# Fitting a minibinder to a Sel1 repeat protein

How do you cover a surface where aromatic rings and small greasy patches sit among charges and hydrogen-bonding groups? Burying the greasy parts pays, but any polar group cut off from water needs a new partner. That is the problem posed by this mostly helical site on a Sel1 repeat family protein from a Rhodospirillaceae bacterium.

The target sequence: MRLYNQLRFTLIAGLIFTNPAQADYADGARAYDGGDYATAFTEWHRLAKEGDPAAQVSIASLYRGGIGRRVDLVQAAYWYSRAAEQGDAVAQMNLGEMYQHGWGVKRDNIEAFVWYDRAARRGKDWAAGQRDRLAKMMTGTALAAARKRLRKNP

The starting design, a 67-residue minibinder: MELEELEKELAKILYFKFQSKVDFLVRRSPGNPEKVKKYERKLEEFSDHYDKGDLDKLIEMYRELDE

Predicted structure:
């Protein structure tokens, strides 16, 4: 009885009050879990174009890993940038790494530091570690420029 | 192409695939912060071995992540 009532509630809520963007994201995730990467890409790409930061990260990760398609670091950086601008900490962390290494973007340690710091402030301890390692290799001038930018636009 | 250059390219490919796999594994662990931190530490360790050019360790860690 408990399982049947919960299933009925889920189905009714899905038909009447479901957020369409959240439902469509789950469709992509189910396709990914089943190994249907073409369907996952199609579902997430549409949502990513509509501005969904979780879908944008997922599309970027498919491009970066070459999952269901060829590796495309330029596209990965584009979609990580879209999600990072919206405050997605995973995207910020990944974008920082792409700038640190010049993957899909021109290498830029100031950009890398800035994006790692934003992710670190959102609880990404790994990004804080990467930021600190990067800071040890930056000139004092580059580090000051990065910190000035973060004071203006954290 | 020299062997060193081929090994660098393989290491880069492994890094992209490892990162992508970790991203999706973390997204499947929303209620388990200990598991999330574990994957993030694995990514940090992987990155260190990538910087050192330790291809054998990268291959080992990638295979272990699939298990």
């Amino acid at each position: 009885m408990r399982l049947y009532n919960q299933l009925r509630f889920t189905l009714i809520a899905g038909l009447i009050f479901t957020n369409p963007a959240q439902a469509d994201y789950a469709d992509g995730a189910r396709a990914y879990d089943g190994g249907d990467y073409a369907t996952a890409f199609t579902e997430w790409h549409r949502l990513a174009k509509e501005g969904d930061p979780a879908a944008q990260v997922s599309i970027a990760s498919l491009y970066r890993g070459g999952i269901g398609r060829r590796v495309d670091l330029v596209q990965a950086a584009y979609w990580y940038s879209r999600a990072a601008e919206q405050g997605d900490a995973v995207a910020q962390m990944n974008l920082g790494e792409m700038y640190q290494h010049g993957w899909g973007v021109k290498r830029d340690n100031i950009e890398a530091f800035v994006w790692y710091d934003r992710a670190a402030r959102r609880g990404k301890d790994w990004a804080a570690g990467q930021r600190d390692r990067l800071a040890k290799m930056m000139t004092g001038t580059a580090l000051a420029a990065a910190r000035k930018r973060l004071r203006k636009n954290p | 192409m020299e062997l060193e250059e081929l090994e660098k390219e393989l290491a880069k490919i492994l890094y992209f695939k490892f990162q992508s796999k970790v991203d999706f594994l973390v997204r499947r662990s929303p209620g388990n912060p200990e598991k999330v931190k574990k994957y993030e530490r694995k990514l940090e360790e992987f990155s260190d071995h990538y910087d050192k050019g330790d291809l054998d360790k990268l291959i080992e860690m990638y295979r272990e992540l699939d298990e």

Every structure and outcome here is a model's prediction, untested at the bench. Each mutant is made from the best design so far, the incumbent, and compared with it. Edits always refer to the binder.

## Around the target's W126 and E97

On the binder's second helix, E44 rests against the target's W126. Is E44Q better, worse or a tie? The prediction is a tie. Glutamine keeps the ring contact, suggesting that the negative charge matters little.

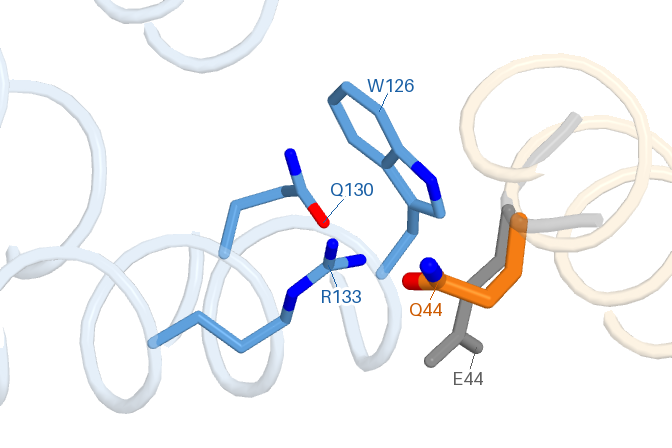
E44Q beside target W126, Q130 and R133, with the old side chain gray, the new one orange and target residues blue. The close-ups each come from a single predicted structure, whose polar contacts are dashed; some don't hold up in repeat predictions, and the text doesn't count them.

On a budget reserved for predicted gains in binding, does Y15H with F24A and E44S qualify? On the first helix, binder Y15 hydrogen-bonds to target E97 and touches W103, while F24 lies among target Y32, W44, S58, S61 and L62. The mutant doesn't qualify; predicted binding is flat. Histidine keeps the hydrogen bond, serine retains glutamate's contact with W126, and alanine reaches only Y32. Binder R27 shifts onto Y32 and W44, perhaps compensating for the missing ring.

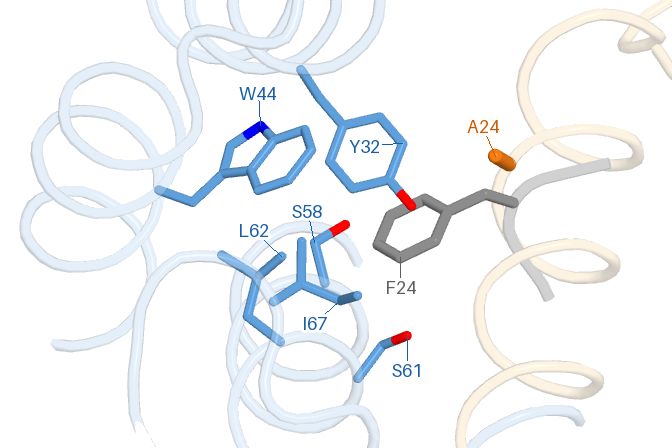
F24A among target Y32, W44, S58, S61, L62 and I67.

Binder Q19 touches target R64 and hydrogen-bonds to E97, while binder L43 leans on target W126. Should we agree that Q19N with L43F beats the incumbent? Yes, it is predicted to bind better, and both edits are carried forward. Asparagine only grazes the old partners, and binder D48 loses its salt bridge to target R133. Phenylalanine may suit W126's broad face better than leucine does, though neither edit is tested alone.

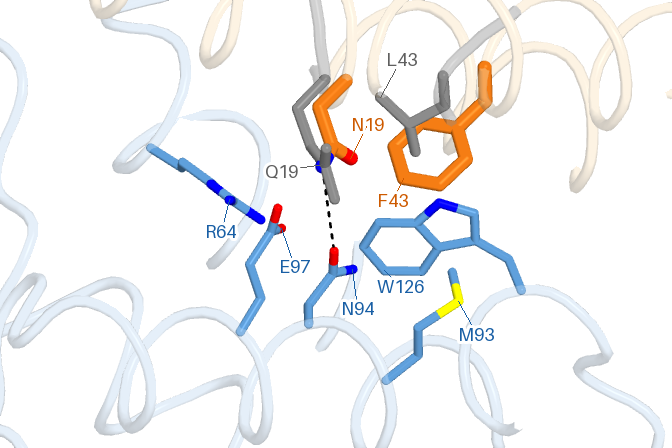
Q19N and L43F with target R64, M93, N94, E97 and W126.

## The target's W103 and W126

Binder F16, on the first helix, nestles against target R64, L73 and W103. Is F16Y worth synthesizing, going by predicted affinity? No, it is expected to bind worse. Tyrosine keeps those neighbors and adds target V71, so the contacts don't explain the loss. Its hydroxyl may be costly to bury.

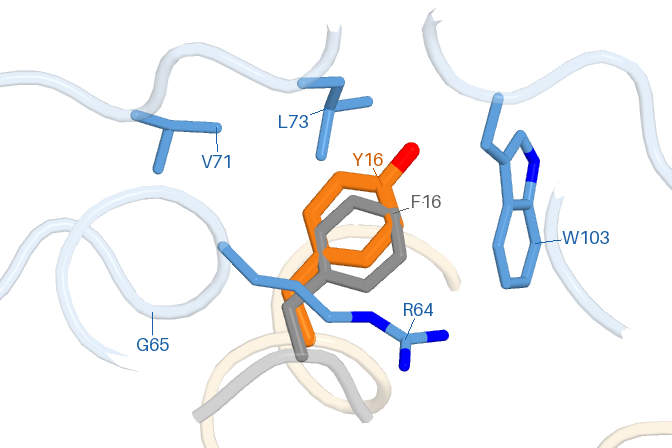
F16Y with target R64, G65, V71, L73 and W103.

Is F43W, which enlarges the ring lying against target W126, expected to gain or lose affinity? Neither; modelled affinity holds, and phenylalanine stays. Tryptophan keeps the contact, and hydrogen bonds appear from binder N19 to target R64 and from binder S47 to W126, with no evident payoff.

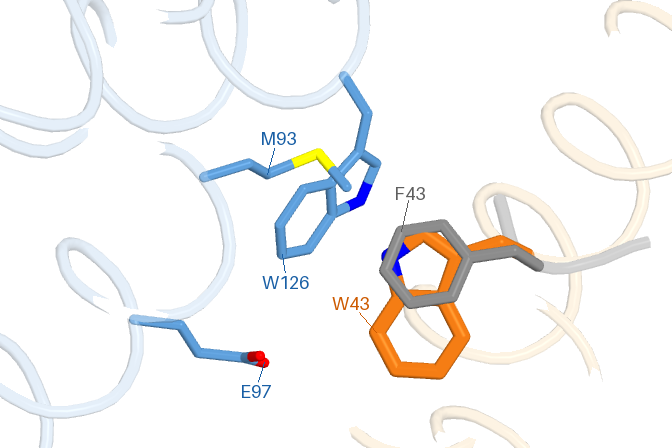
F43W beside target M93, E97 and W126.

## Along the binder's first helix

Binder K17 hydrogen-bonds to the backbone of target G65, K21 grazes target Y32, and R27 lies against target V57. How does K17N with K21A and R27N rate: better, worse or tied? Far worse, by prediction. No reliable bound arrangement emerges. Losing the long side chains or their positive charges could be responsible, but no single edit can be blamed.

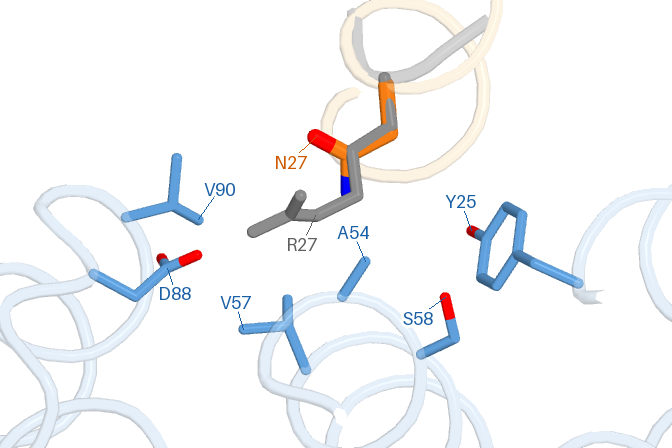
R27N laid onto the earlier design's pose, with target Y25, A54, V57, S58, D88 and V90.

Does F16Y with D23M earn a place in the budget? Binder F16 occupies the patch beside target W103, and D23 hydrogen-bonds to target N94. The answer is no; computed binding drops sharply. Tyrosine again adds target V71, while methionine loses the hydrogen bond and only skims target S61 and V90. The drop exceeds that of F16Y alone, suggesting that aspartate's polar contact matters.

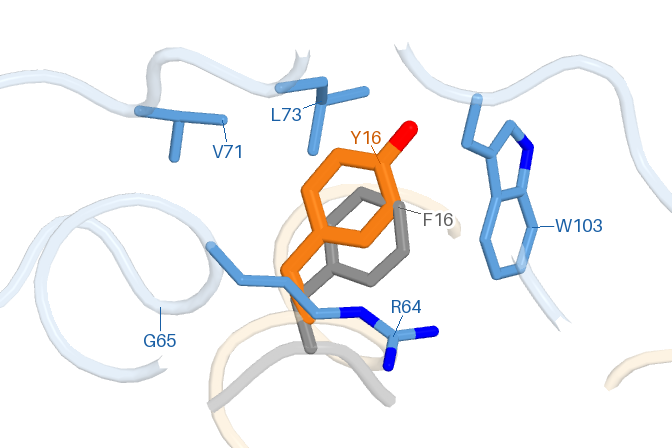
The F16Y edit of this pair, with target R64, G65, V71, L73 and W103.

Binder R28 forms a salt bridge with target D33. Is it fair to claim that R28V beats the incumbent? No, the two are predicted to be about equal. Valine makes only glancing contact with target R8 and I12, so the bridge appears dispensable here.

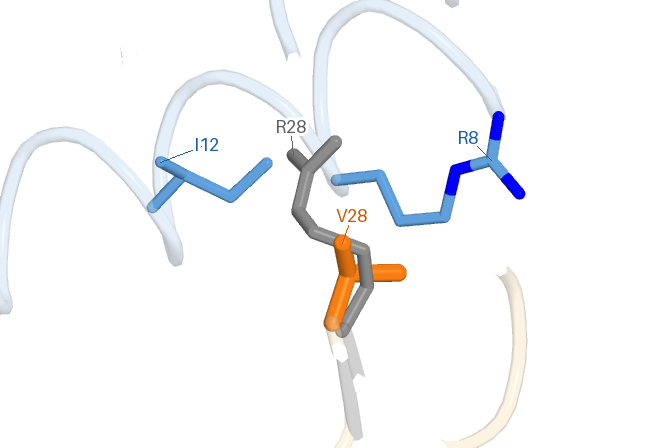
R28V near target R8 and I12, with the old binder laid onto the new pose.

Next door, binder R27 rests on target V57. Is R27L worth making? Yes, it is predicted to bind far better, and it becomes the incumbent. Leucine contacts both A54 and V57 on the target, while binder D23 gains contact with V57 and a hydrogen bond to target Y80. This small nonpolar patch probably prefers a compact hydrocarbon to a flexible, charged arginine. The gain comes even though binder D51 loses its salt bridge to target R133.

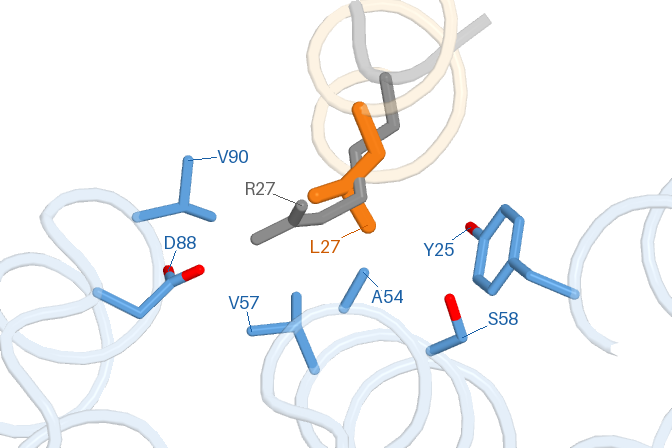
R27L with target Y25, A54, V57, S58, D88 and V90.

## The binder's rings at positions 16 and 43

Is F16W expected to gain or lose affinity by setting a larger ring against target R64, L73 and W103? Probably neither, as the prediction is about level. Tryptophan keeps those contacts and reaches target V71, so bulk alone seems unlikely to explain tyrosine's result.

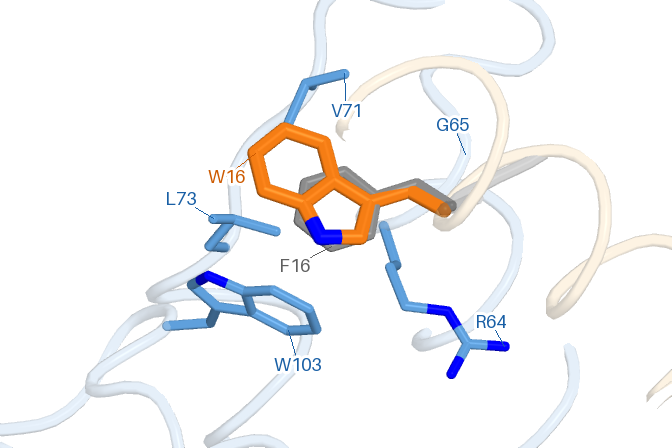
F16W with target R64, G65, V71, L73 and W103.

Binder F43 and E44 both touch target W126. Is F43V with E44K better, worse or a tie? It is computed to be worse. Lysine still reaches the ring, but valine has no lasting contact with the target. Since position 44 has tolerated other edits, the shortened residue 43 is the likelier cause, although the charge reversal may contribute.

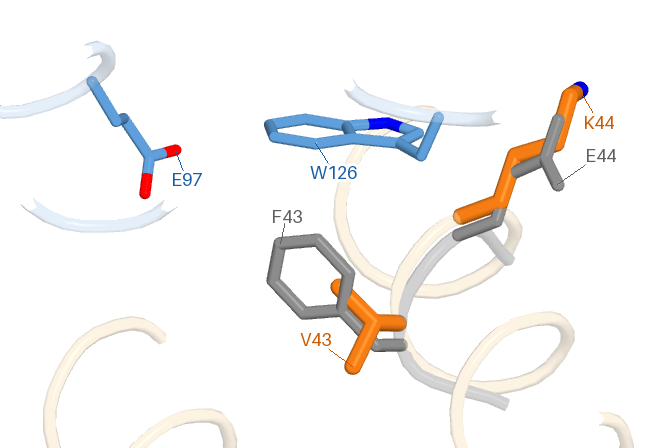
F43V and E44K with target E97 and W126.

Binder F16 sits against target R64, L73 and W103, and K21 just brushes target Y32. If only improvements get funded, does F16N with K21E qualify? It doesn't; predicted binding falls. Asparagine hydrogen-bonds to R64 and keeps W103 but loses L73, and glutamate finds no steady partner. Reduced nonpolar burial is a plausible cause, though the two edits can't be separated.

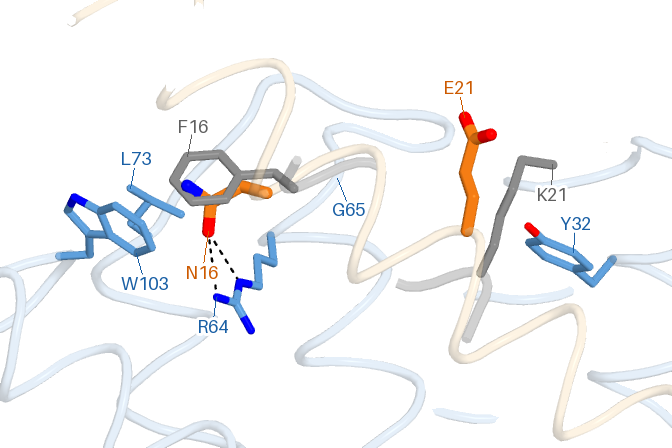
F16N and K21E with target Y32, R64, G65, L73 and W103.

## From the target's S61 to its D33

Binder S20 tucks against target S61 and hydrogen-bonds to the backbone there and at G65. Would you agree that S20E improves on the incumbent? The prediction disagrees: it is far worse, with no dependable bound structure. A space this close to the backbone probably cannot accommodate a longer, charged side chain.

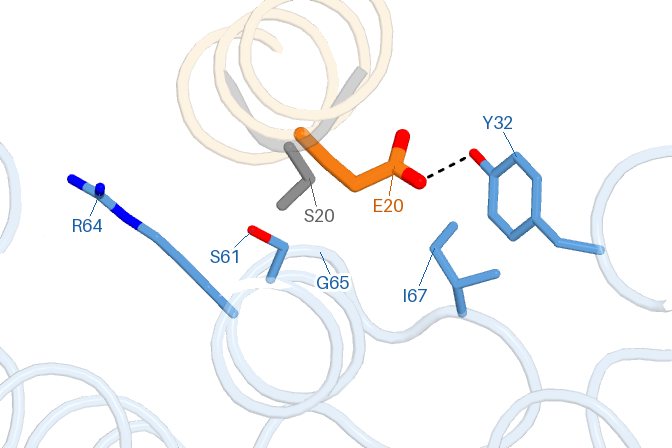
S20E with target Y32, S61, R64, G65 and I67.

Is K12Q with F24Y and E44A worth synthesizing? Binder K12 touches target W103, F24 lies among target Y32, W44, S58, S61 and L62, and E44 meets target W126. The mutant likely is worth it: predicted binding improves, and all three edits join the incumbent.

Tyrosine keeps Y32 and W44 while hydrogen-bonding to target D33 and the backbone of A29. The new glutamine and alanine hardly reach their partners. A hydroxyl that finds polar partners beside an aromatic pocket is an attractive explanation, but this mutant does not isolate it.

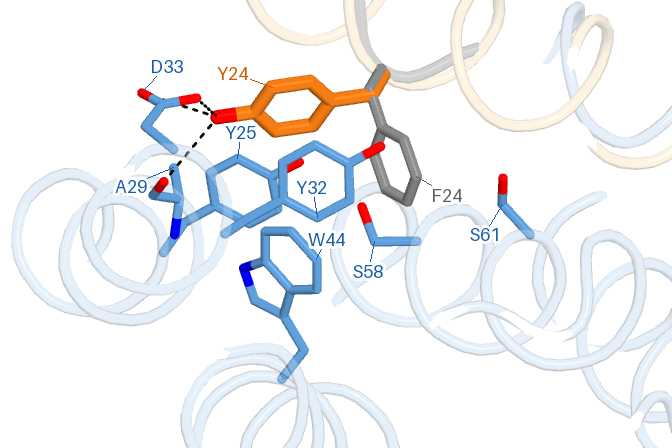
F24Y with target Y25, A29, Y32, D33, W44, S58 and S61.

Is Y24R predicted to gain or lose affinity by replacing the ring that links target A29, Y32, D33 and W44? It is expected to lose a great deal. Arginine forms a salt bridge with D33 and still touches Y32, but gives up A29 and W44. Alanine was tolerated here in an earlier combination, so the cost may come from placing a charge in the pocket as well as from losing tyrosine's fit.

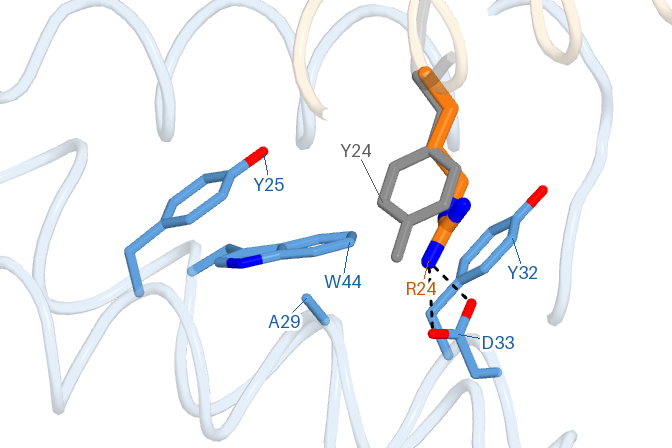
Y24R with target Y25, A29, Y32, D33 and W44.

Where does F16D with D23E and Y24F land: better, worse or level? Binder F16 covers target R64, L73 and W103, D23 hydrogen-bonds to target Y80 and N94, and Y24 bonds to target A29 and D33. The prediction is far worse. Aspartate pairs with R64 but abandons L73 and W103, glutamate keeps the old hydrogen bonds and adds target S61, and phenylalanine forfeits the hydroxyl's bonds. The losses at positions 16 and 24 plausibly outweigh the new polar contacts.

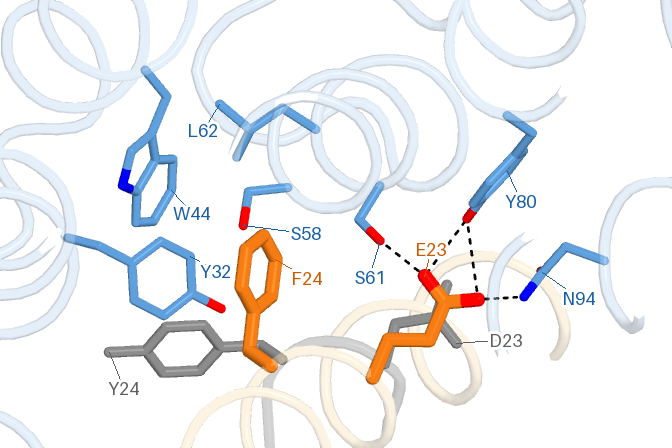
Y24F and D23E with target Y32, W44, S58, S61, L62, Y80 and N94.

Binder S20 hugs target S61, Y24 fills the pocket by target Y32, and F43 meets target W126. Does S20Q with Y24K and F43W deserve the budget? No; modelled binding falls steeply, and the binder cannot be placed with confidence. F43W was neutral earlier, so suspicion falls on crowding at position 20 and charge at position 24.

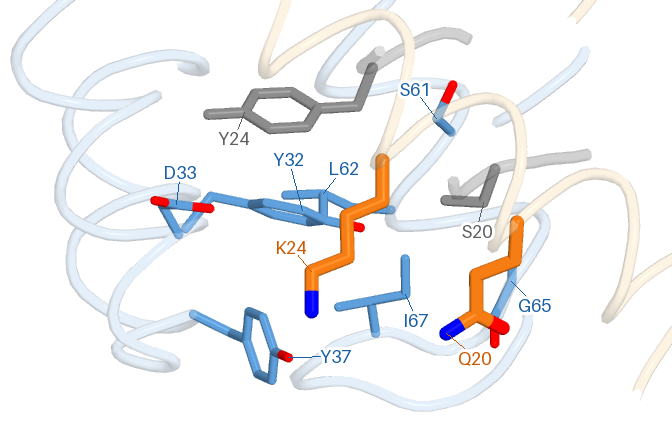
Y24K and S20Q with target Y32, D33, Y37, S61, L62, G65 and I67.

## Between the target's R64 and W103

F16I puts a branched hydrocarbon where the ring meets target R64, L73 and W103. Does the claim that it outdoes the incumbent stand up? No, the mutant is predicted to bind far worse. There is no trustworthy pose to inspect, but being greasy is apparently not enough here, and shape may matter.

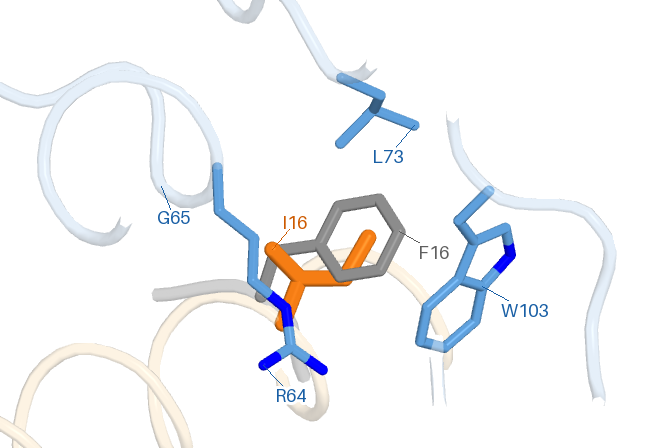
F16I with target R64, G65, L73 and W103.

Is F16H, a smaller and more polar ring in that same patch, worth making, judged by computed affinity? Probably not; predicted binding looks unchanged, and phenylalanine stays. Histidine touches target R64 and W103, hydrogen-bonds to R64 and loses L73. Asparagine made the same contacts in a mutant that fared worse, hinting that the flat ring itself helps.

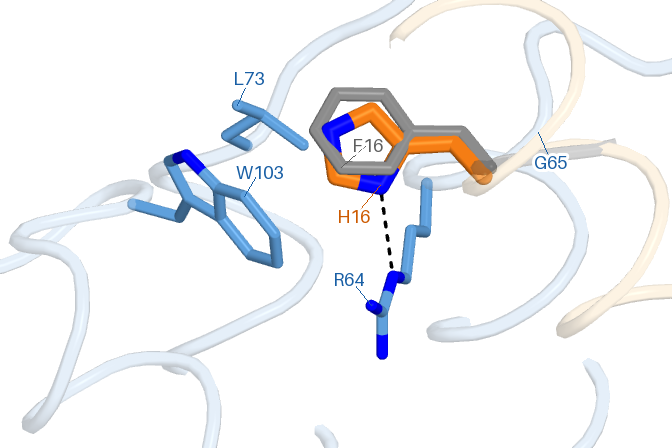
F16H with target R64, G65, L73 and W103.

## The whole interface

The best design carries K12Q, Q19N, F24Y, R27L, L43F and E44A. It is predicted to bind far better than the start, and its interface is modelled with confidence.

Its sequence: MELEELEKELAQILYFKFNSKVDYLVLRSPGNPEKVKKYERKFAEFSDHYDKGDLDKLIEMYRELDE

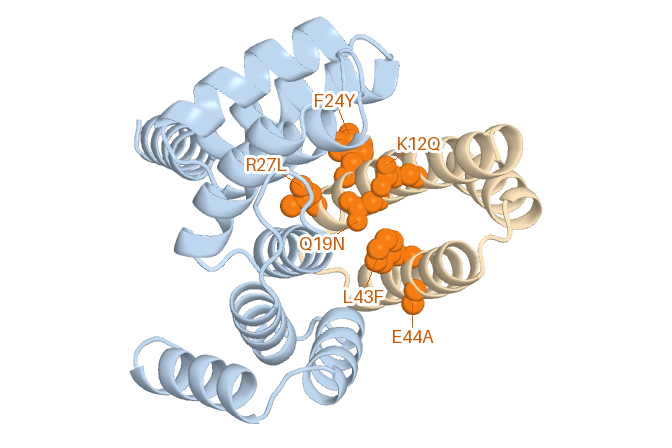
The final complex, with the target pale blue, the binder pale orange and side chains that differ from the start as orange spheres.

The predictions favor a binder whose first helix carries most of the interface. The clearest gain is leucine at position 27, covering target A54 and V57. At position 24 they favor tyrosine, with its ring against target Y32 and W44 and hydrogen bonds to A29 and D33. Position 16 suits a flat ring against target R64 and W103: phenylalanine, tryptophan and histidine all serve, while tyrosine does worse.

Between those rings, the favored residues are short and polar, with serine at position 20 against target S61 and aspartate at 23 bonding to target Y80 and N94. Nearby, binder N19 hydrogen-bonds to target R64 and N94, and binder Y15 to target E97. On the second helix, an aromatic residue at position 43 suits target W126, and position 44 is permissive.

The predictions argue against long side chains at position 20, positive charge at 24, methionine at 23, a small residue at 43 and loss of the ring at 16. They also give little reason to trade a well-fitted ring for a salt bridge, since both mutants that do so are expected to bind far worse.